# Mutating a minibinder against phage major capsid protein E

A glutamate on a target loop stood out in this site, facing a cluster of binder arginines at the end of a short helix. The target was phage major capsid protein E from Bacteroidota, possibly a single domain of it, and the binder was a helical protein of 83 residues. All structures and binding effects here were computed rather than measured, and they may be mistaken.

Target sequence: MPRNFPEAWQSRVRELLSTTHVADFLDGIPELDAQIMVDPVTDQNTIHIPLETFTPDVLINNTTYPIEVQDHDDGTKTVNLDKYQTKATRISEDQALGASYDKIDSASRGHVKAINRDKYKKAIHALAPAAHSTSTPVIALAPNYTAEDVYKKIVALKGAFDKMEVPAEGRRLNLAPDHANALLTSEKYSAALYADKQSGKISGILAGFKVYGYVGGPYFTTAGTKVAFKAVPGATDKVASVAFYEDNVGKKTGILKQYYDAPTTTNQANLLNYRHYFIVLPIKQEAIGAIYESA

Starting binder: SRRMYEERLAEVQEQERQLEAALANGGGSAQLDFSSSSANLRELARRMQEAAAQGNIRRMRRLLMIVRAVRRFLRWMLEQEDQ

In silico complex, binder last:
């Protein structure tokens, strides 16, 4: 792999990547305890996630011996980390005279901001189901909905999560902006949903879900299907609210590399870009849900 | 899109300003006529107009707190778009 140069700027950029507060729906989600395996030819970054599906039988008041041996038969899930690359930024030597470090620092922050924006949008997109199933409820919200209509659909998500026996602690809901706005206009929900008096950041608990307000949520069609990441949404596609269970979230942060080309005799400019590996996914295709806007 | 939320922020700021003016005048007779593409903002405006017509100062103050919360939220949303 090419060496990142200069190394001092890589350290600063790594610090900037780790000091984000925009994607608070991931707060408290630990990094997966899986080693990143790097293919030396393709540079593909892969992890193996153990699926903890083993549930031993419990014998109550057993009088039969020897106790039957039960095999431990967990599988693994193999996942490739997403690769985020920024296009090169040109900083000409004419622009860099006397101010080169400030311009490089500003460009570096711009690249980090662009990577963070995309990786967190992809994270919340991955945590939403593709379509409705009994294990991945996708619930319709009819046009001209009231705050009460929104709340009833959140309660419907709660009911579906209860039927799946998702633990009551650790349920998270990212409200689409329009759904949060609807709830905030209601006098009825002011005790449960707050907009901070200084920042306006929403927080609270609705029907047992801890609420988040990340704006980069996924679009859904009016038929209840998730729009592909970065696909252009259709005219009627709306941002959906996303529900998930925090222990079903797999997160892994890979390497960050800075690429830097020094000026040459024919190209009298510095070139700078970044490569970063990151993944967020639901470990199992269950305990993820959405509220979308239907026709 | 960003433009839609900027428009809604402007609408809510105007609702806030009108309700503050009505409260400063003792709560009566204010004309709070406001259109919006958002059904929930239109309903909020209707509730404000009703409270003002009734001279219900207590409800007007409560609605002002709601309008201010919506304004703060919309600004926070737009700031996230800038991050």
């Amino acid at each position: 792999m090419p060496r990142n140069f200069p190394e001092a700027w890589q350290s600063r950029v790594r610090e900037l990547l780790s000091t984000t507060h925009v994607a608070d729906f991931l707060d408290g989600i630990p990094e997966l305890d899986a080693q990143i395996m790097v293919d030396p030819v393709t540079d593909q970054n892969t992890i193996h996630i153990p699926l903890e599906t083993f549930t031993p039988d419990v014998l109550i008041n057993n009088t039969t011996y020897p106790i039957e041996v039960q095999d431990h038969d967990d599988g693994t899930k193999t996942v490739n980390l997403d690769k985020y690359q920024t296009k090169a930024t040109r900083i000409s030597e004419d622009q860099a005279l006397g101010a080169s470090y400030d311009k490089i620092d500003s460009a570096s922050r711009g690249h980090v901001k662009a990577i963070n924006r995309d990786k967190y949008k992809k994270a919340i997109h991955a945590l939403a189901p593709a379509a409705h199933s009994t294990s991945t409820p996708v619930i319709a919200l009819a046009p001209n909905y009231t705050a009460e209509d929104v709340y009833k659909k959140i309660v419907a998500l709660k009911g579906a999560f209860d039927k799946m026996e998702v633990p009551a602690e650790g349920r998270r809901l990212n409200l689409a902006p329009d759904h949060a706005n609807a709830l905030l206009t209601s006098e009825k929900y002011s005790a449960a949903l707050y907009a901070d008096k200084q920042s306006g950041k929403i927080s609270g608990i609705l029907a047992g879900f801890k609420v988040y307000g990340y704006v980069g949520g996924p679009y859904f069609t009016t038929a209840g299907t998730k729009v592909a990441f970065k696909a252009v949404p259709g005219a009627t596609d709306k941002v959906a609210s996303v529900a998930f269970y925090e222990d079903n979230v797999g997160k892994k942060t890979g390497i960050l590399k800075q690429y830097y080309d020094a000026p040459t005799t024919t190209n009298q400019a510095n070139l700078l870009n970044y490569r970063h590996y990151f993944i967020v996914l639901p470990i199992k295709q269950e305990a993820i849900g959405a509220i979308y806007e239907s026709a | 899109s960003r433009r839609m939320y900027e428009e809604r922020l402007a609408e809510v700021q105007e609702q806030e300003r009108q309700l503050e003016a009505a409260l400063a005048n003792g709560g009566g007779s204010a004309q709070l006529d406001f259109s919006s593409s958002s059904a929930n903002l239109r309903e909020l405006a209707r509730r404000m107009q009703e409270a003002a017509a009734q001279g219900n100062i207590r409800r007007m103050r409560r609605l002002l707190m709601i309008v201010r919360a919506v304004r703060r939220f919309l600004r926070w949303m737009l700031e996230q778009e800038d991050q």

The binder's third helix supplied most of the modelled interface. It ran from that glutamate, Glu187, along the target helix bearing Thr185, Leu184 and Pro177, and on to the target's Val215. The binder's first helix reached target Asp178, and its second lay over target Ala182 and Thr185. Each candidate was built from the best design so far, initially the starting binder, and compared with it.

Candidate 1. R47Q, L63F, I66T and R72A were together predicted to be strongly deleterious. The binder's Arg47 had formed a salt bridge with target Glu187, against which Leu63 and Ile66 also rested. Its Arg72 had hydrogen-bonded to the backbone of target Ala195 and Asp196. The candidate could not be placed reliably, so its new contacts were unknown. Glutamine lacks arginine's charge and alanine lacks its reach, so two separate anchors may have weakened at once.

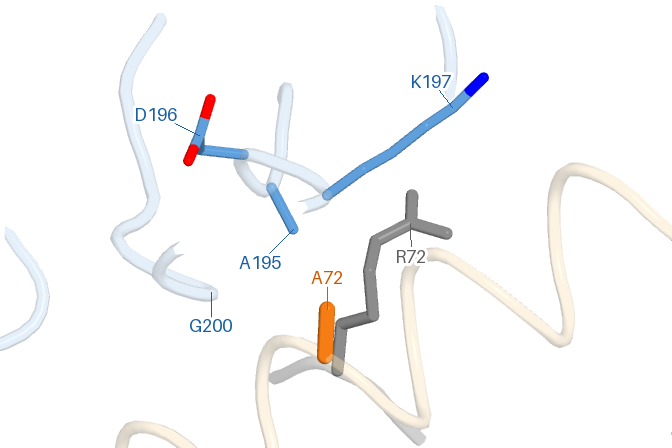
R72A near target Ala195, Asp196 and Lys197, with the old side chain gray, the new one orange and target residues blue. Here and below, any dashes link polar atoms that lie close in one sampled model; the text goes by what most predictions agree on, which may be fewer bonds.

Candidate 2. With V70M and F73M in the third helix, the modelled interface deteriorated sharply. The binder's Phe73 had spanned target Pro177, Ala180, Asn181, Leu184 and Ile202. Met73 kept all but the proline, while Met70 added Asn181 to the valine's contacts with Leu184 and Thr185. Although neighbouring residues gained some packing, a flexible methionine may have filled this largely nonpolar patch less well than a rigid ring.

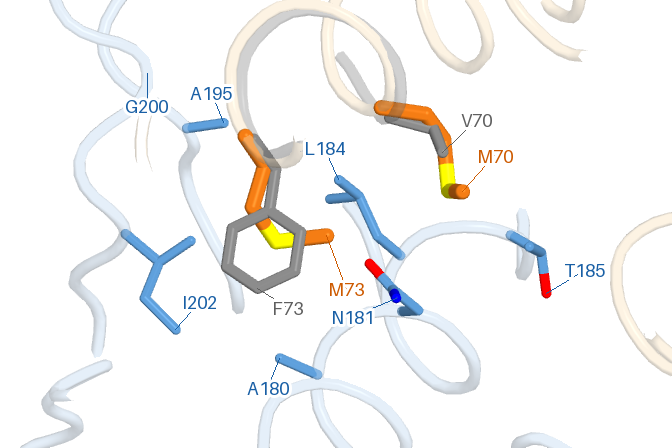
F73M and V70M beside target Asn181, Leu184, Thr185 and Ile202.

Candidate 3. The combination of L44M, L74H, Q80F and Q83R was predicted to be deleterious. Contacts at binder positions 44 and 74 hardly changed. Phe80 touched a wider target surface, including His21, Lys121 and Tyr214, but gave up the glutamine's hydrogen bonds to the backbone of Gly213 and Val215. The binder's last residue also lost its backbone bond to target Arg117. The added packing apparently did not make up for these polar losses.

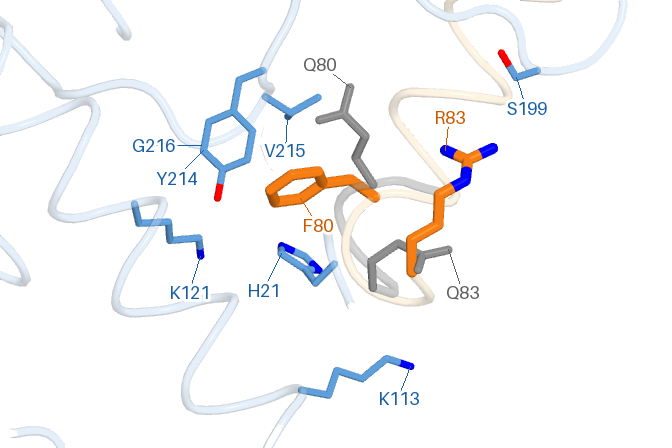
Q80F and Q83R among target His21, Lys113, Lys121, Tyr214 and Val215.

Candidate 4. N40L and V70A made the modelled interface deteriorate markedly. In the binder's second helix, Asn40 had hydrogen-bonded to the backbone of target Tyr145, whereas leucine only lay against Asn181 and Ala182. The binder's small Ala70 lost target Leu184 and merely grazed Thr185, whose backbone also lost its bond from Arg47. Either the missing hydrogen bonds or the thinner packing could have been responsible.

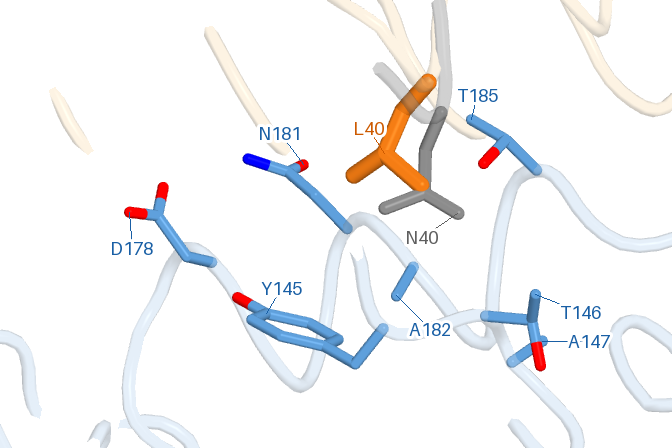
N40L near target Tyr145, Asn181 and Ala182.

Candidate 5. Y5R paired with F73I was predicted to be highly deleterious. In the binder's first helix, Tyr5 had rested on target Pro177 and hydrogen-bonded to Asp178, and Phe73 had touched the same proline. No dependable binding arrangement emerged for the candidate. Removing both rings plausibly stripped away too much of the packing around Pro177.

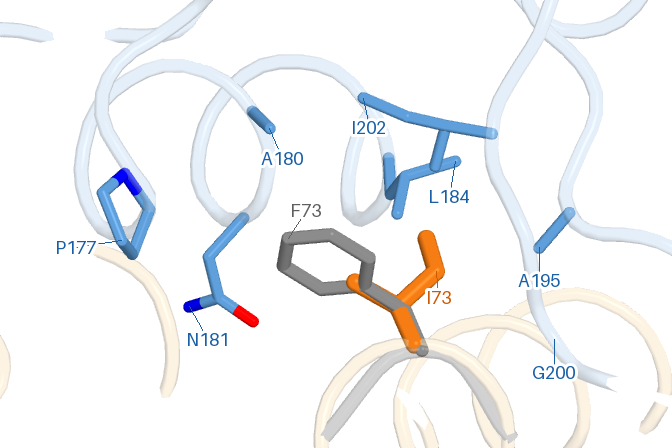
F73I laid onto the earlier design's pose, near target Pro177, Ala180, Leu184 and Ile202.

Candidate 6. After M77G and Q80I, the modelled interface deteriorated severely. The binder's Met77 had covered target Pro177 and Val215, and Gln80 had bonded to the nearby target backbone. The new complex was too uncertain to read contacts from. Glycine offers no side chain and tends to destabilize helices, while isoleucine's side chain cannot hydrogen-bond, so both may have loosened the end of the third helix.

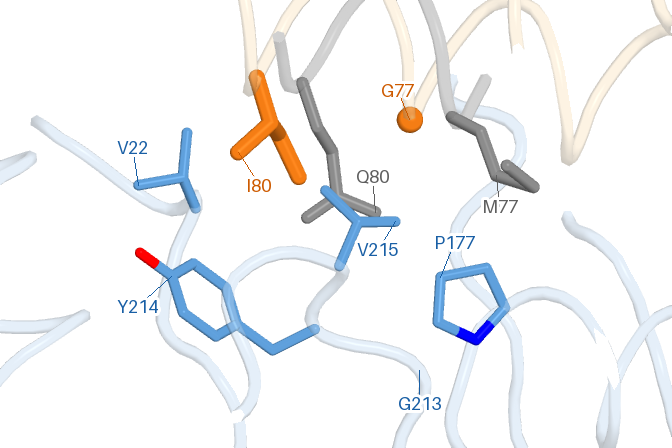
Q80I and M77G beside target Pro177, Gly213 and Val215.

Candidate 7. R59K with I66V was predicted to be beneficial. Early in the binder's third helix, Lys59 made no lasting target contact where arginine had formed a salt bridge with Glu187. Val66 kept the isoleucine's contacts with target Thr185 and Glu187. The contacts did not explain the gain, although the binder's Arg62 still paired with Glu187 and may have made Arg59 dispensable. Both mutations were carried forward in the new best design so far.

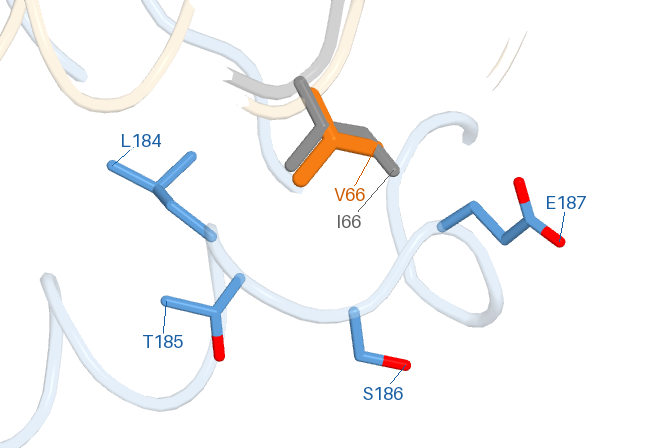
I66V next to target Thr185, Ser186 and Glu187.

Candidate 8. N40H and R62F were predicted to be strongly deleterious. The binder's His40 lay against target Tyr145 and Ala182 without the asparagine's hydrogen bond. Phe62 still touched target Glu187 but could not form a salt bridge. Elsewhere, Tyr5 lost its bond to target Asp178, and Phe73 left Pro177. Facing a carboxylate with a nonpolar ring was a likely cost, though neither mutation was tested alone.

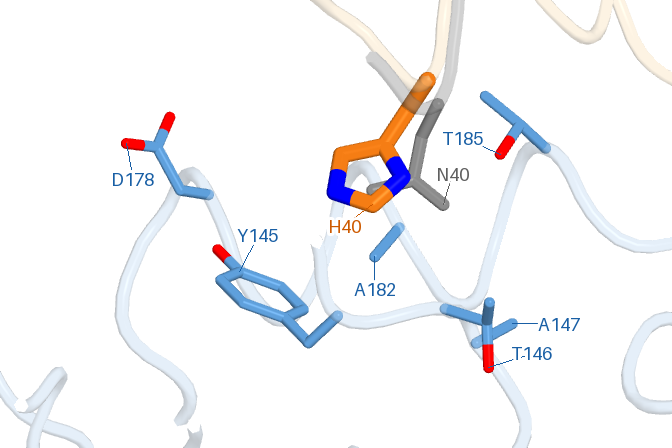
N40H near target Tyr145, Ala182 and Thr185.

Candidate 9. F73M and R75Y caused a large deterioration of the modelled interface. Besides the ring at binder position 73, the pair removed Arg75, which had hydrogen-bonded to the backbone of target Gln198. The binder's placement became uncertain. Methionine at 73 had now fared badly alongside different mutations, suggesting, without proving, that the patch around target Leu184 and Ile202 preferred phenylalanine.

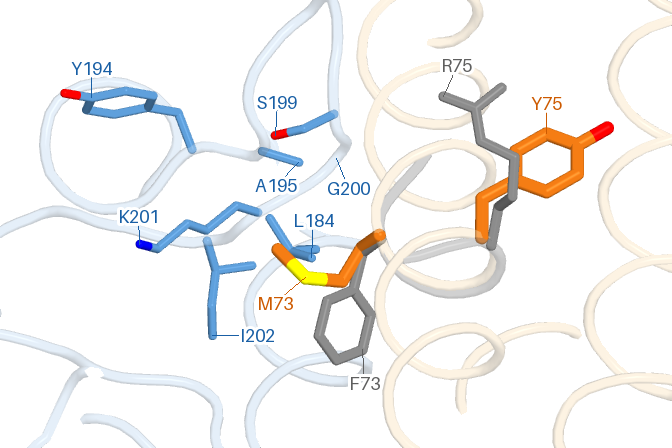
F73M and R75Y superimposed on the earlier design's pose, near target Leu184, Ala195, Ser199 and Ile202.

Candidate 10. The modelled interface deteriorated with R47Q, L63F, M77L and Q83G. The binder's Leu77 preserved packing against target Pro177 and Val215, and Phe63, like the leucine before it, only brushed Glu187. Gln47, however, lost the hydrogen bond to the backbone of target Thr185, and Gly83 let go of target His21 and Arg117. Those losses offered the simplest explanation.

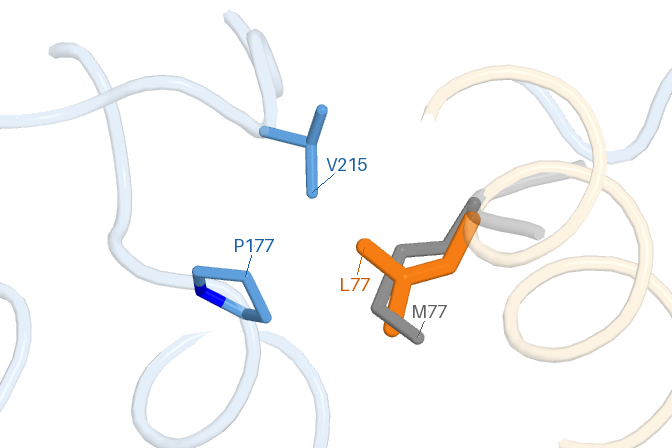
M77L beside target Pro177 and Val215.

Candidate 11. Y5R and Q80E were predicted to be markedly deleterious. The binder's Arg5 might have been expected to pair with target Asp178, but it found no stable partner, and the tyrosine's contacts vanished. Glu80 stayed against target Val215 but lost the bond to the backbone of Gly213. This fitted the chemistry, since glutamine can donate a hydrogen bond to a backbone carbonyl and charged glutamate cannot.

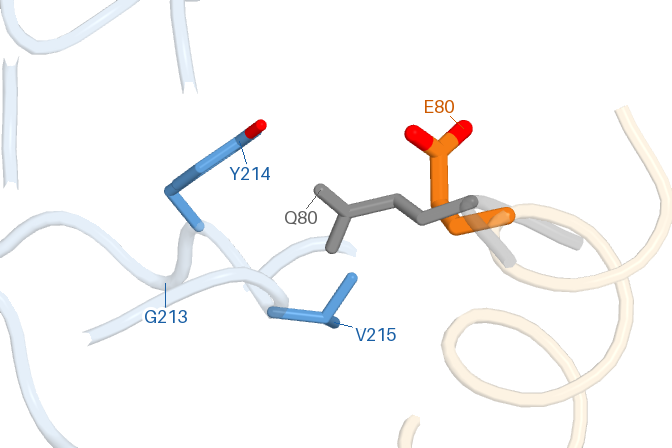
Q80E next to target Gly213, Tyr214 and Val215.

Candidate 12. With V67I and A69N, midway along the third helix, the modelled interface deteriorated. Binder position 67 had no persistent target contact before or after. Asn69 settled against target Tyr194 and Ala195, where alanine had scarcely reached. Meanwhile, the binder's Arg72 and Arg47 lost their bonds to the target backbone, so the larger residue may have gained its contacts by displacing more useful ones.

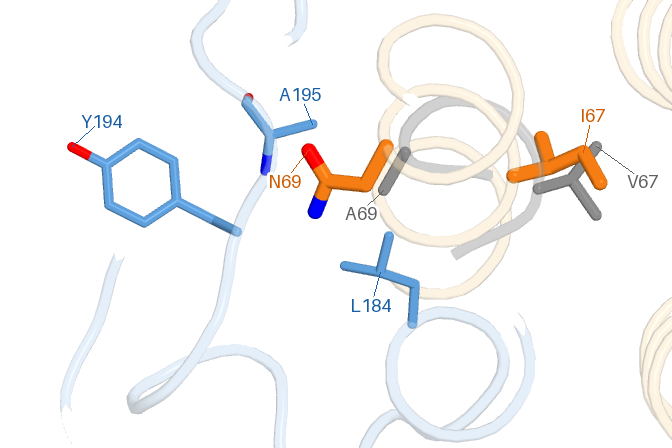
A69N and V67I with target Leu184, Tyr194 and Ala195.

Candidate 13. S38R, N40S, L44F and R72Q were predicted to be severely deleterious. Binder Ser38 had no regular partner, but Asn40 and Leu44 had both rested on target Thr185, and Arg72 had held the backbone of target Ala195 and Asp196. Without a trustworthy model of the new complex, the cause remained open. The shorter side chains at 40 and 72 may have failed to reach the target backbone.

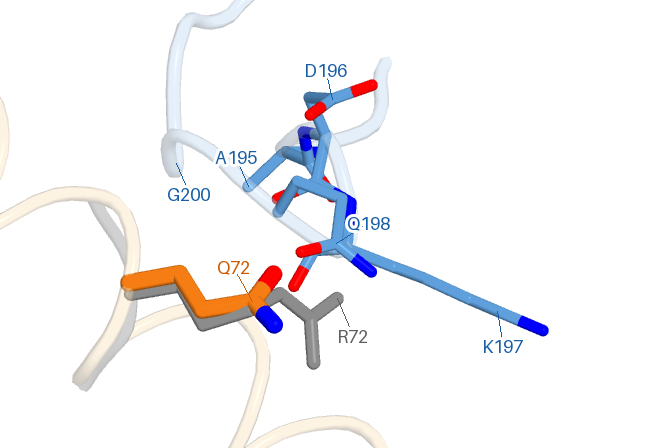
R72Q laid onto the earlier design's pose, beside target Ala195, Asp196 and Lys197.

Candidate 14. Y5F and R8K, both in the first helix, were predicted to be neutral. The binder's Lys8 preserved the salt bridge with target Asp178. Phe5 lost the hydrogen bond to that aspartate, but stayed on target Pro177 and reached Val215. An aromatic ring and a positive charge therefore seemed to matter more here than the exact residues. Neither mutation was carried forward.

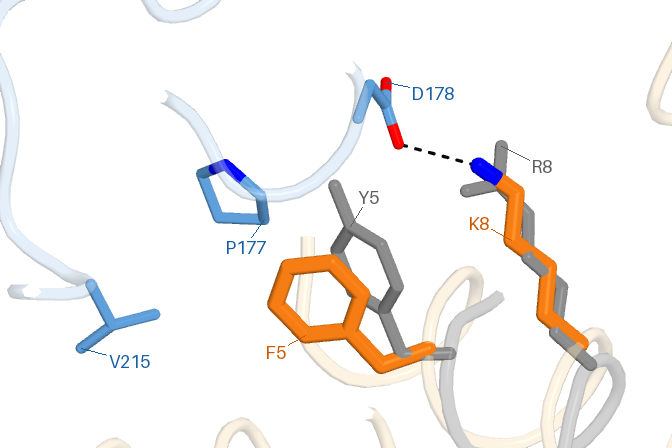
Y5F and R8K near target Pro177, Asp178 and Val215.

Candidate 15. Y5E and D82E were predicted to be deleterious. The binder's Glu5 lost the tyrosine's hold on target Pro177 and Asp178, perhaps through both the missing ring and repulsion from the aspartate. Near the binder's C-terminus, Glu82 only skimmed target Lys113, where there had been a backbone hydrogen bond. Its neighbours loosened too, as Gln80 lost its bond to target Gly213 and Glu81 left Val215.

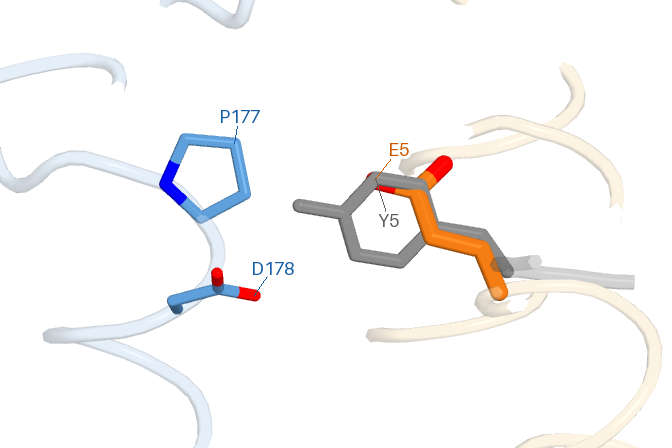
Y5E beside target Pro177 and Asp178.

Candidate 16. N40V, F73I, M77W and D82Q made the modelled interface deteriorate greatly. The binder's Asn40 and Asp82 had hydrogen-bonded to target Tyr145 and Lys113, respectively, while Phe73 and Met77 had shared target Pro177. The candidate had no convincing position on the target. A branched isoleucine one turn from a bulky tryptophan may have fitted poorly, but the four effects could not be separated.

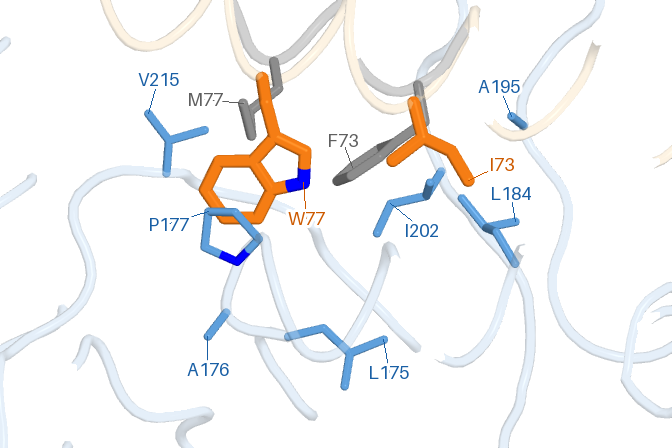
F73I and M77W overlaid on the earlier design's pose, near target Pro177, Leu184, Ile202 and Val215.

Candidate 17. With S38D, N40H, R58E and M77Y, the modelled interface improved. In a binder loop, Asp38 made a hydrogen bond to target Asn181 that serine had lacked. His40 lay against target Tyr145 and, unlike in candidate 8, kept the bond to its backbone. Tyr77 retained the methionine's packing on target Pro177 and Val215 and added a bond to the Val215 backbone. Position 58 remained without a consistent contact, and Phe73 lost touch with target Asn181. Adding hydrogen bonds while preserving most of the packing plausibly explained the gain, though no single mutation could be credited. All four were kept.

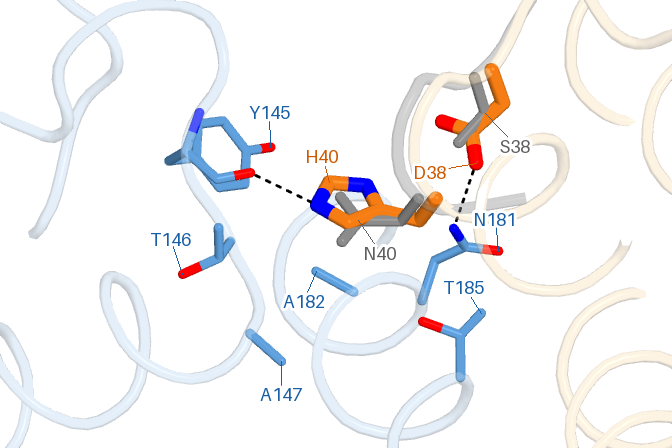
N40H and S38D near target Tyr145, Asn181, Ala182 and Thr185.

Candidate 17 was the best design overall and was predicted to improve on the starting binder. It carried S38D, N40H, R58E, R59K, I66V and M77Y.

Final binder: SRRMYEERLAEVQEQERQLEAALANGGGSAQLDFSSSDAHLRELARRMQEAAAQGNIEKMRRLLMVVRAVRRFLRWYLEQEDQ

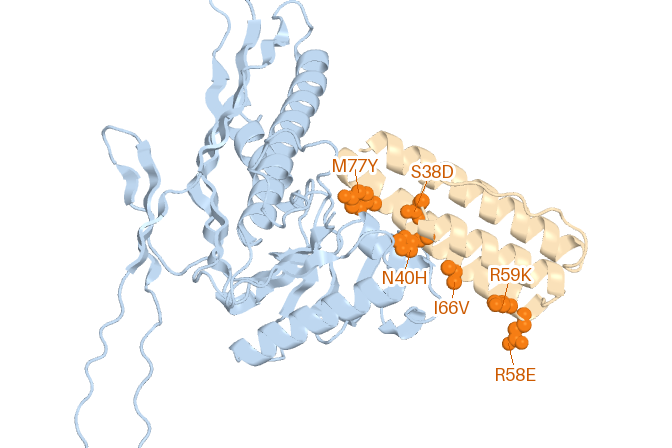
The whole final complex, with the target pale blue, the binder pale orange and side chains that differ from the start as orange spheres.

Because every candidate combined mutations, the preferences at single positions remained inferences. At the centre, the predictions favored close nonpolar packing: binder Phe73 over target Leu184 and Ile202, valines at 66 and 70 along target Thr185, and an aromatic ring at 5 against target Pro177. At binder position 77, they favored a side chain covering target Pro177 and Val215, with tyrosine also supplying a hydrogen bond.

Around that centre, they favored positive binder residues facing the target's acids, with arginine or lysine at 8 for Asp178 and arginines at 47 and 62 near Glu187. They also favored hydrogen-bond donors to the target backbone at binder positions 40, 72 and 80, and possibly aspartate at 38 for target Asn181. The changes to avoid were removing the rings at 5 and 73, putting glycine in the third helix, and trading backbone hydrogen bonds for extra packing.